# Nanobody Contacts on an ArsR Family Regulator

The target is an ArsR family transcriptional regulator from Burkholderiaceae, possibly one domain of it, and the binder is a nanobody.

Target sequence: MKRTTYHGLAAAVPANLPDPLPEPAVSDLRLDAIFSALADPLRLTIVRRLLLESEAYDHPCSWFGFNRAKSSLTHHFKALREAGVIRQRQYGLERRSRVRTEDLDSRFPGLLQLVTAWDPPGNEQG

Starting nanobody, numbered sequentially along the chain: QVQLQESGGGLVQAGGSLRLSCAAAGRTFSLIAMGWFRQAPGKEREFVGTMLLFNDKTYYADSVKGRFIISRDNAKNTVYLQMNSLKPEDTAVYYCAAGIGNLRGFGSFHYWGQGTQVTVSS

Predicted complex (target, then binder):
Amino acid sequence: MKRTTYHGLAAAVPANLPDPLPEPAVSDLRLDAIFSALADPLRLTIVRRLLLESEAYDHPCSWFGFNRAKSSLTHHFKALREAGVIRQRQYGLERRSRVRTEDLDSRFPGLLQLVTAWDPPGNEQG
Amino acid sequence: QVQLQESGGGLVQAGGSLRLSCAAAGRTFSLIAMGWFRQAPGKEREFVGTMLLFNDKTYYADSVKGRFIISRDNAKNTVYLQMNSLKPEDTAVYYCAAGIGNLRGFGSFHYWGQGTQVTVSS
């Protein structure tokens, strides 16, 4: 039985949900690749904020408010997607991201708890 | 991987109090949040409140703030919902939920109990 549905304050699934951008299958997730993708404070911050501060089904890059060049940020999100940490979808001109929480919790229980417990340095650097 | 079981529901008069318990078993170390939701007949399931497990921080829906208190024991496998000053509108099936959810009830609550009925009579 699948238990992935939110209840309560709605993170409503978008009506026209595009297919995900290329990502590893759940069975192909590798812990070493995930650790490599998370071994960057900005990428760790991206994932932590998606886990703790989410207010919608998925979020565009602008939601984070980083002060970095867009091309640099695109690279970071791509690295997380290719490792299988996040799922991304293209909504017209806007790309949005969410953490693959069910997949990661199923394959690597406790991994996401460590990310949420990490205490980031003061102001986030973009 | 995680099983949740609610207990403590029942019939209570308006103005009374009731304490619900939610016992968690299995791989509980992976949980980030535990929370309470409720569903009245003919209504959608609604958020009641949550607790982040790493720091015990809580957050409540406006309809219950000041009347309901979430706590847990130091053994850390049981979360409670103390319901005070109960009103007939609190009548619902109450569900415990757990997972990678966040304080405001968004996120992925993967695990759910079967629910316990609370009925508040006038």

Every structure and every effect described here was computed, not measured; the effects are likely, but none has been verified.

## CDR1 and the middle of CDR3

Mutant 1 carried I32T/I100T/F106Y, one edit in CDR1 and two in CDR3. The effect on target engagement was predicted to be much reduced relative to the running best, so the starting design stayed in place. There, binder Ile32 lay against target Leu112, Gln113 and Thr116, Ile100 met Thr101 and Leu112, and Phe106 met Ala10, Ala11 and Glu55. The model could not place the mutant reliably, so its new contacts are unknown. Thr100 is more polar than Ile, which may suit Leu112 less well, but three edits came together.

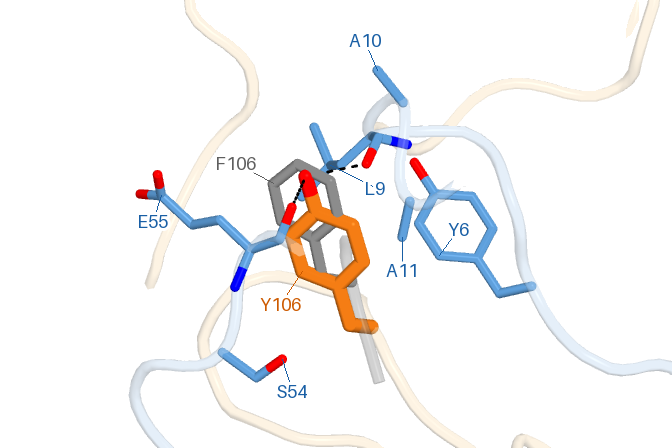
Close-up of F106Y, with the old side chain gray, the new one orange and target residues including Leu9, Ala10, Ala11 and Glu55 blue. Only one of the repeated predictions is pictured each time, with dashes for its possible hydrogen bonds; the text follows the consensus of the predictions, so the two can differ.

Mutant 2 carried R104Y/G105V/F106I, three neighbors in CDR3. What was modeled appeared to impair binding to the target, and the start remained the running best. Before the edits, Arg104 had no lasting contact with the target and Gly105 only brushed Leu9, while Phe106 sat against Ala10, Ala11 and Glu55. No trustworthy placement emerged for the new side chains. The known contacts do not say which edit did the harm.

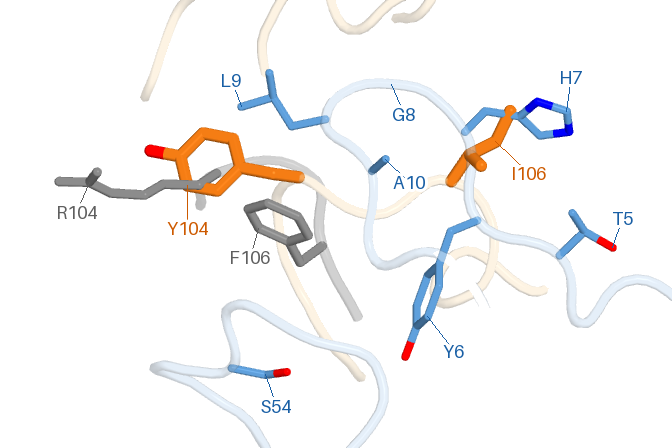
Close-up of F106I and R104Y, laid onto the earlier design's pose, with target residues including Tyr6, Leu9 and Ala10.

Mutant 3 carried F29V/I32K/F106S, two edits in CDR1 and one in CDR3. As a result, affinity was predicted to decrease greatly, and the mutant was dropped. In the running best, Phe29 rested on target Pro109 and Gly110, Ile32 on Leu112, Gln113 and Thr116, and Phe106 on the Ala10, Ala11 and Glu55 patch. The mutant's own contacts could not be read with confidence. I32K swapped a nonpolar side chain for a positively charged one beside Leu112, a plausible part of the loss.

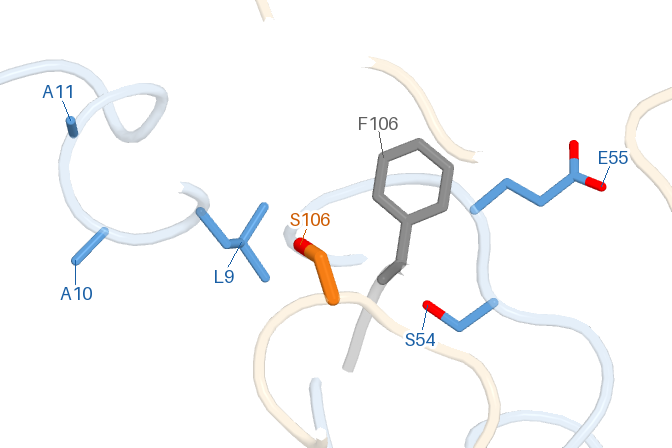
Close-up of F106S, with target residues including Ala10, Ala11, Ser54 and Glu55.

Mutant 4 carried I32V/G105N/F106Y, again spanning CDR1 and CDR3. The predicted effect on target engagement was a large reduction relative to the running best, which was kept. Ile32 had been touching Leu112, Gln113 and Thr116, Gly105 had grazed Leu9, and Phe106 had covered Ala10, Ala11 and Glu55. What replaced those contacts is uncertain. Val is only slightly smaller than Ile and just as nonpolar, so the contacts leave the size of the drop unexplained.

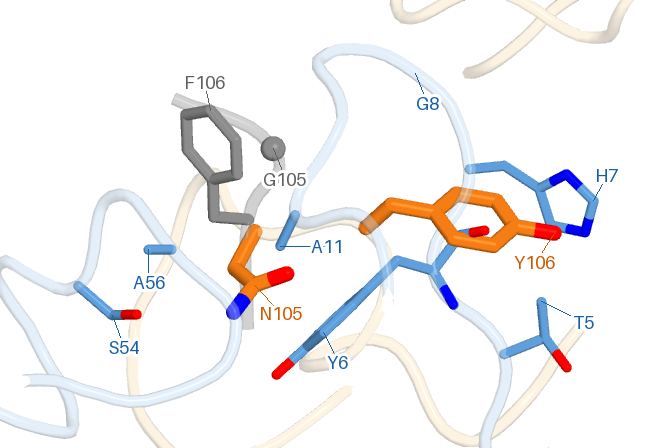
Close-up of F106Y and G105N, laid onto the earlier design's pose, with target residues including Tyr6, His7, Ala11 and Ser54.

## CDR2 and the end of CDR3

Mutant 5 carried F54P/S108Q/Y111I, one edit in CDR2 and two late in CDR3. What was modeled appeared to impair binding, and the starting design was retained. None of these positions had been a strong contact: Phe54 skimmed target Thr116, Ser108 skimmed Arg98 and Thr101, and Tyr111 had no stable partner. The mutant's arrangement on the target was unclear. The contacts offer little explanation for the loss.

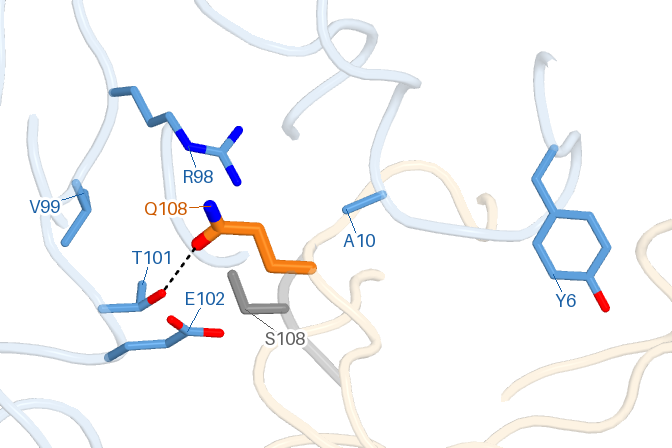
Close-up of S108Q, with target residues including Tyr6, Arg98, Thr101 and Glu102.

Mutant 6 carried I32S/H110Y/Y111H, one edit in CDR1 and two at the end of CDR3. As a result, affinity was predicted to hold at about the same level, so the starting design was still the one carried forward. Ser32 kept only a light touch on Gln113, losing Ile32's contacts with Leu112 and Thr116. His110 had met Glu102; Tyr110 met Thr101, Glu102 and Asp105, with a hydrogen bond to Asp105. His111 brushed Asp105, where Tyr111 had no steady contact. The whole pose shifted, and binder Phe37, Leu103 and Arg104 gained contacts with target Tyr6, Leu52 and Glu53 respectively. Tyr is larger than His, and its added contacts may have offset the loss at position 32.

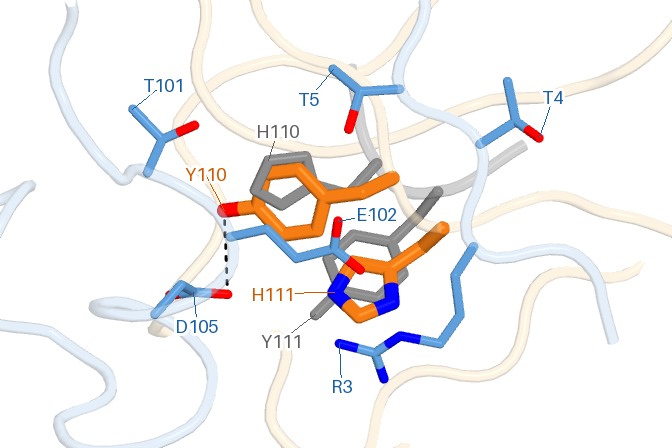
Close-up of H110Y and Y111H, with target residues including Thr101, Glu102 and Asp105.

## CDR1 with neighboring CDR3 positions

Mutant 7 carried F29S/I32L/N102D, two edits in CDR1 and one in CDR3. Target engagement was predicted to be far weaker than in the running best, which did not change. Phe29 had lain on Pro109 and Gly110, and Ile32 on Leu112, Gln113 and Thr116. Asn102 had met target Leu52, its side chain hydrogen-bonding to the backbone of Ser54. The model gave no dependable picture of the replacements. N102D introduced a negative charge where a neutral side chain had fitted, one possible cause among three edits.

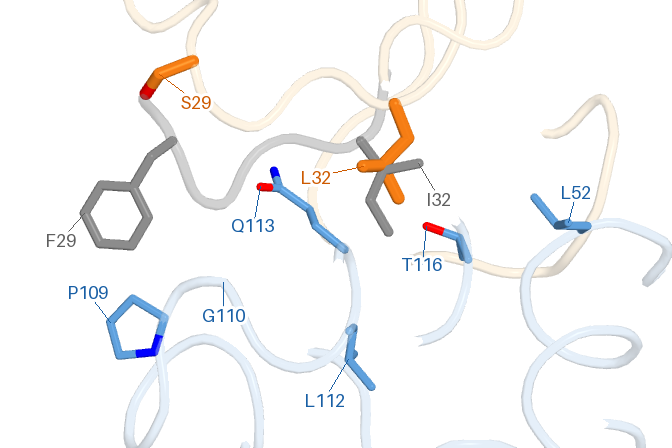
Close-up of I32L and F29S, with target residues including Pro109, Gly110, Leu112 and Thr116.

Mutant 8 carried S30T/I100T/F106Y, one edit in CDR1 and two in CDR3. What was modeled appeared to impair binding, and the mutant was set aside. Ser30 had only grazed Asp105, Gly110 and Gln113; Ile100 had held Thr101 and Leu112, and Phe106 the patch at Ala10, Ala11 and Glu55. The new contacts could not be resolved. I100T again put a more polar side chain near Leu112, which may have contributed, though nothing here isolates it.

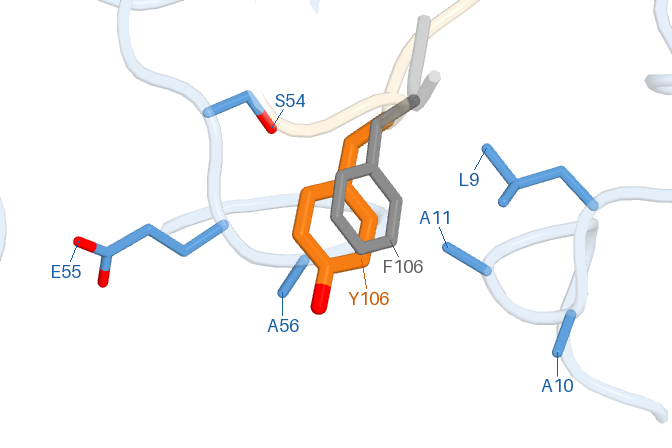
Close-up of F106Y, with target residues including Ala10, Ala11, Glu55 and Ala56.

Mutant 9 carried S30N/G107Q/S108E, one edit in CDR1 and two in CDR3. As a result, affinity was predicted to decrease, leaving the starting design as the running best. Ser30 had brushed Asp105, Gly110 and Gln113, Ser108 had brushed Arg98 and Thr101, and Gly107 had no lasting contact. Where the new side chains went is not known with confidence. All three are larger than those they replaced, so crowding is a reasonable guess.

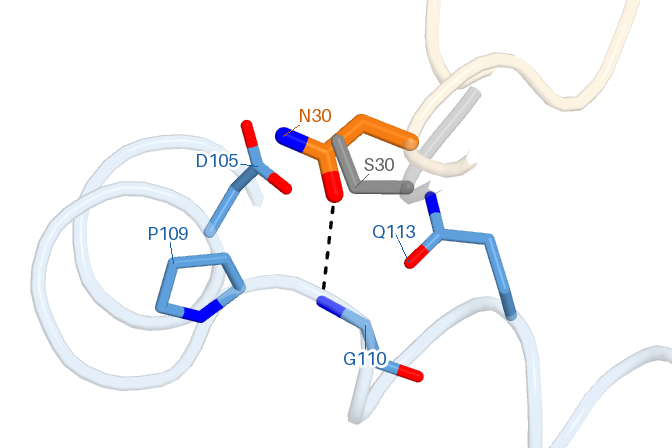
Close-up of S30N, with target residues Asp105, Pro109, Gly110 and Gln113.

## The C-terminal stretch of CDR3

Mutant 10 carried G107S/F109I/Y111W, all in CDR3. The effect on target engagement was predicted to be a large improvement relative to the running best, and this mutant replaced it. None of the three original residues had a steady contact. Ser107 now brushed Arg98 and Glu102, Ile109 lay against Tyr6, and Trp111 still found no lasting partner. Elsewhere, Ser30 gained hydrogen bonds to Asp105 and to the backbone of Gly110, Ile32 reached target Leu51, and Phe106 gave up Glu55. The nonpolar contact between Ile109 and Tyr6 may have helped, but the edits were not tested separately.

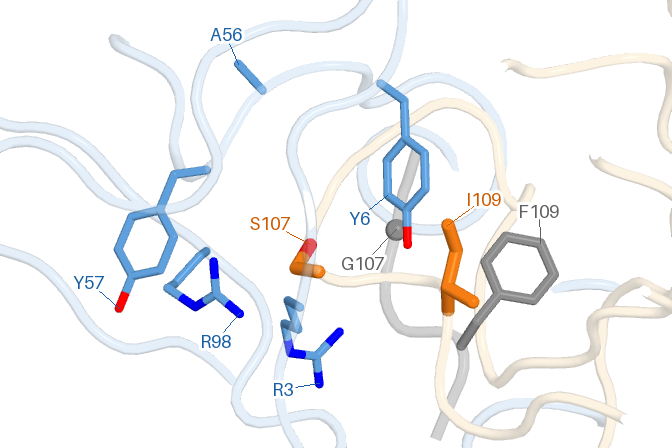
Close-up of G107S and F109I, with target residues including Tyr6, Tyr57 and Arg98.

## CDR1, CDR2 and CDR3 around the new pose

Mutant 11 carried S30L/L31N/F106S, two edits in CDR1 and one in CDR3. What was modeled appeared to impair binding severely, so mutant 10 remained the running best. The side-chain hydrogen bonds of Ser30 to Asp105 and the Gly110 backbone disappeared; Leu30 instead made a hydrogen bond to Gln113 through its own backbone. Asn31 lost Leu31's light touch on Gln113. Phe106 had rested on Ala12 and Val13, whereas Ser106 bonded to Arg98 through its backbone. The pose shifted, and Arg27 and Phe29 lost their contacts with Pro109, Phe29 also losing Gly110. Leu's side chain cannot form hydrogen bonds, which probably accounts for part of this.

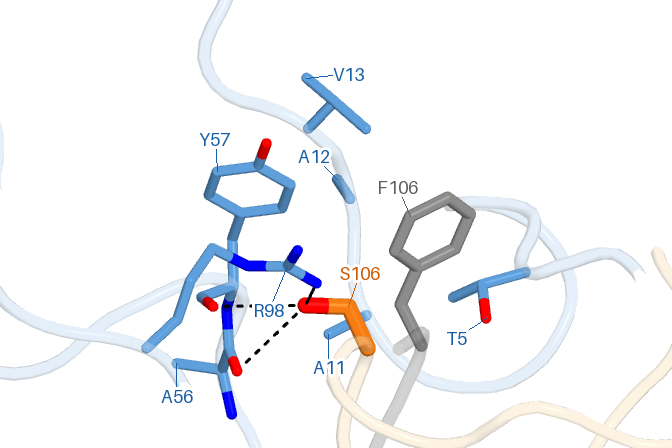
Close-up of F106S, with target residues including Ala12, Val13 and Arg98.

Mutant 12 carried I32F/F54L/F106W, one edit in each CDR. As a result, affinity was predicted to fall far below the running best, and mutant 10 was kept. Ile32 had contacted Leu51, Leu112, Gln113 and Thr116; Phe54 had contacted Leu52, Thr116 and Ala117; Phe106 had contacted Ala12 and Val13. The mutant's contacts were too uncertain to interpret. All three new side chains are still largely nonpolar, so lost greasiness is an unlikely explanation, and the contacts supply no better one.

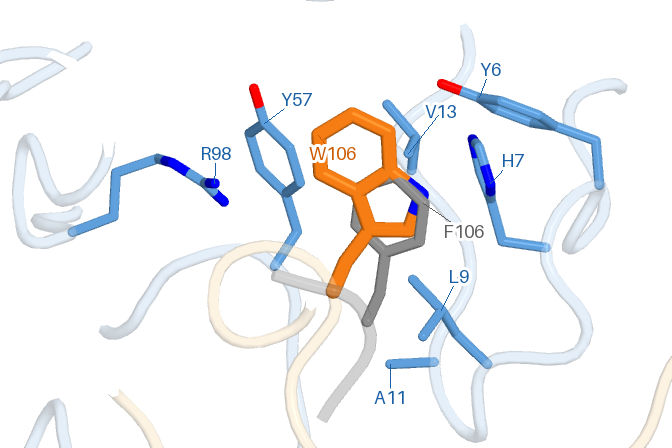
Close-up of F106W, with target residues including Leu9, Ala11, Val13 and Arg98.

Mutant 13 carried I32R/N102R/R104W, one edit in CDR1 and two in CDR3. Target engagement was predicted to be greatly reduced relative to mutant 10, which stayed the running best. Ile32 had sat among Leu51, Leu112, Gln113 and Thr116. Asn102 had touched target Leu52 and hydrogen-bonded to the backbone of the Leu51 to Ser54 stretch. Arg104 had bonded to the Leu52 backbone and formed a salt bridge with Glu55. The new placement was unreliable. Trp carries no charge and cannot replace that salt bridge, a likely contributor.

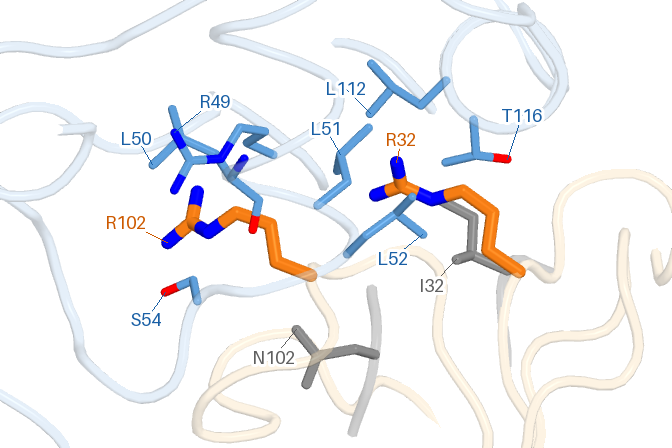
Close-up of N102R and I32R, laid onto the earlier design's pose, with target residues including Leu51, Leu52, Ser54 and Leu112.

Mutant 14 carried F29W/L52S/S107K, one edit in each CDR. What was modeled appeared to impair binding strongly, and the running best was unchanged. Phe29 had covered Pro109 and Gly110, binder Leu52 had met target Leu52, and Ser107 had brushed Arg98 and Glu102. No firm contacts could be assigned to the replacements. Lys107 would bring a positive charge toward the positively charged Arg98, so repulsion may have played a part.

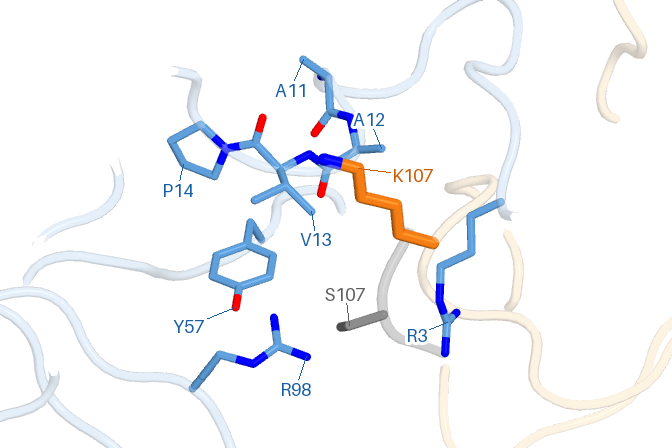
Close-up of S107K, laid onto the earlier design's pose, with target residues including Ala12, Val13 and Arg98.

## The central stretch of CDR3

Mutant 15 carried I100V/G105T/F106Q, all in CDR3. As a result, affinity was predicted to increase plainly, and this mutant became the running best. Val100 kept Ile100's contacts with Thr101, Asp105 and Leu112. Gly105 had only brushed Ser54 and Glu55; Thr105 settled against them and against Ala11 and Ala56. Phe106 left Ala12 and Val13, and Gln106 met Tyr6 while its side chain hydrogen-bonded to the Thr4 backbone. Framework residues Arg45, Glu46 and Phe47 gained contacts with His7, while Phe54 lost Ala117. Gln can form side-chain hydrogen bonds and Phe cannot, which may explain some of the gain.

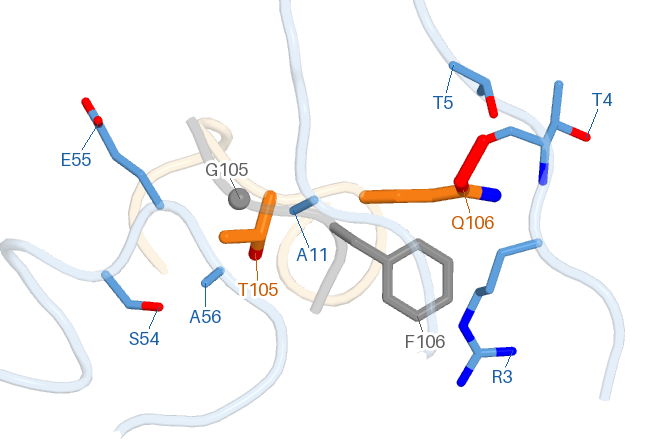
Close-up of F106Q and G105T, with target residues including Thr4, Ala11, Ser54 and Glu55.

Mutant 16 carried S30T/L31V/N102R, two edits in CDR1 and one in CDR3. Target engagement was predicted to be far weaker than in the running best, so mutant 15 was retained. Ser30 had hydrogen-bonded to Asp105 and the Gly110 backbone, Leu31 had brushed Gln113, and Asn102 had touched target Leu52 and bonded to the backbone of Leu51, Leu52 and Ser54. The mutant's contacts were not dependable. Arg is larger than Asn and charged, so it may not fit the same site.

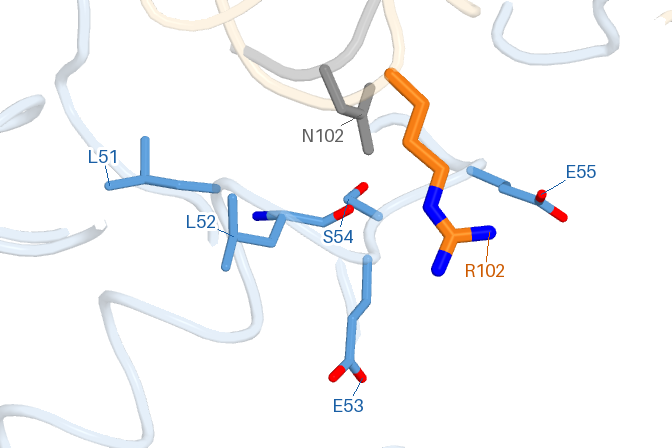
Close-up of N102R, laid onto the earlier design's pose, with target residues including Leu51, Leu52 and Ser54.

## The whole interface

Mutant 15 was the best design overall, predicted to be far better than the start.

Final nanobody: QVQLQESGGGLVQAGGSLRLSCAAAGRTFSLIAMGWFRQAPGKEREFVGTMLLFNDKTYYADSVKGRFIISRDNAKNTVYLQMNSLKPEDTAVYYCAAGVGNLRTQSSIHWWGQGTQVTVSS

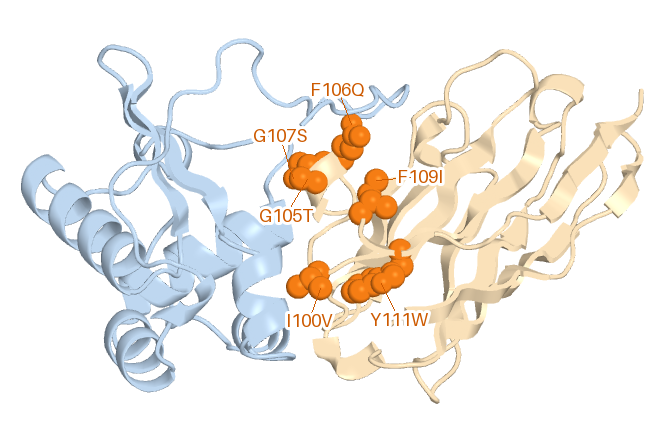
The whole final complex, with the target pale blue, the binder pale orange and the side chains that differ from the start shown as orange spheres.

The predictions favor a binder that holds this target from several sides. In CDR1, they favor Phe29 on Pro109 and Gly110, Ser30 bonding to Asp105, and a nonpolar residue at 32 near Leu51 and Leu112. Ile is the safest choice at 32: Lys and Arg appeared only in large losses, but so did Val, Leu and Phe, and Ser was tolerated in one combination. In CDR2, Phe54 and Leu52 are best left alone, since every mutant that changed them lost ground.

In CDR3, the predictions favor a small nonpolar residue at 100, with Ile or Val preferred to Thr. They favor neutral Asn102 for the backbone around target Leu52; Asp and Arg there always accompanied large losses. Arg104 suits Glu55, and both aromatic replacements came with losses. Thr105 and Gln106 did well together, but neither was tested alone, and other changes at these positions fared poorly in company. A small Ser at 107 looks better than Gln or Lys, and Ser108 better than Gln or Glu. Ile109 offers a nonpolar contact for Tyr6, while Trp111 has no clear contact to justify it.

The main things to avoid are charge at 32 or 102, added positive charge near Arg98, and loss of the charge at 104. Because edits were always combined, these are leanings, not isolated effects.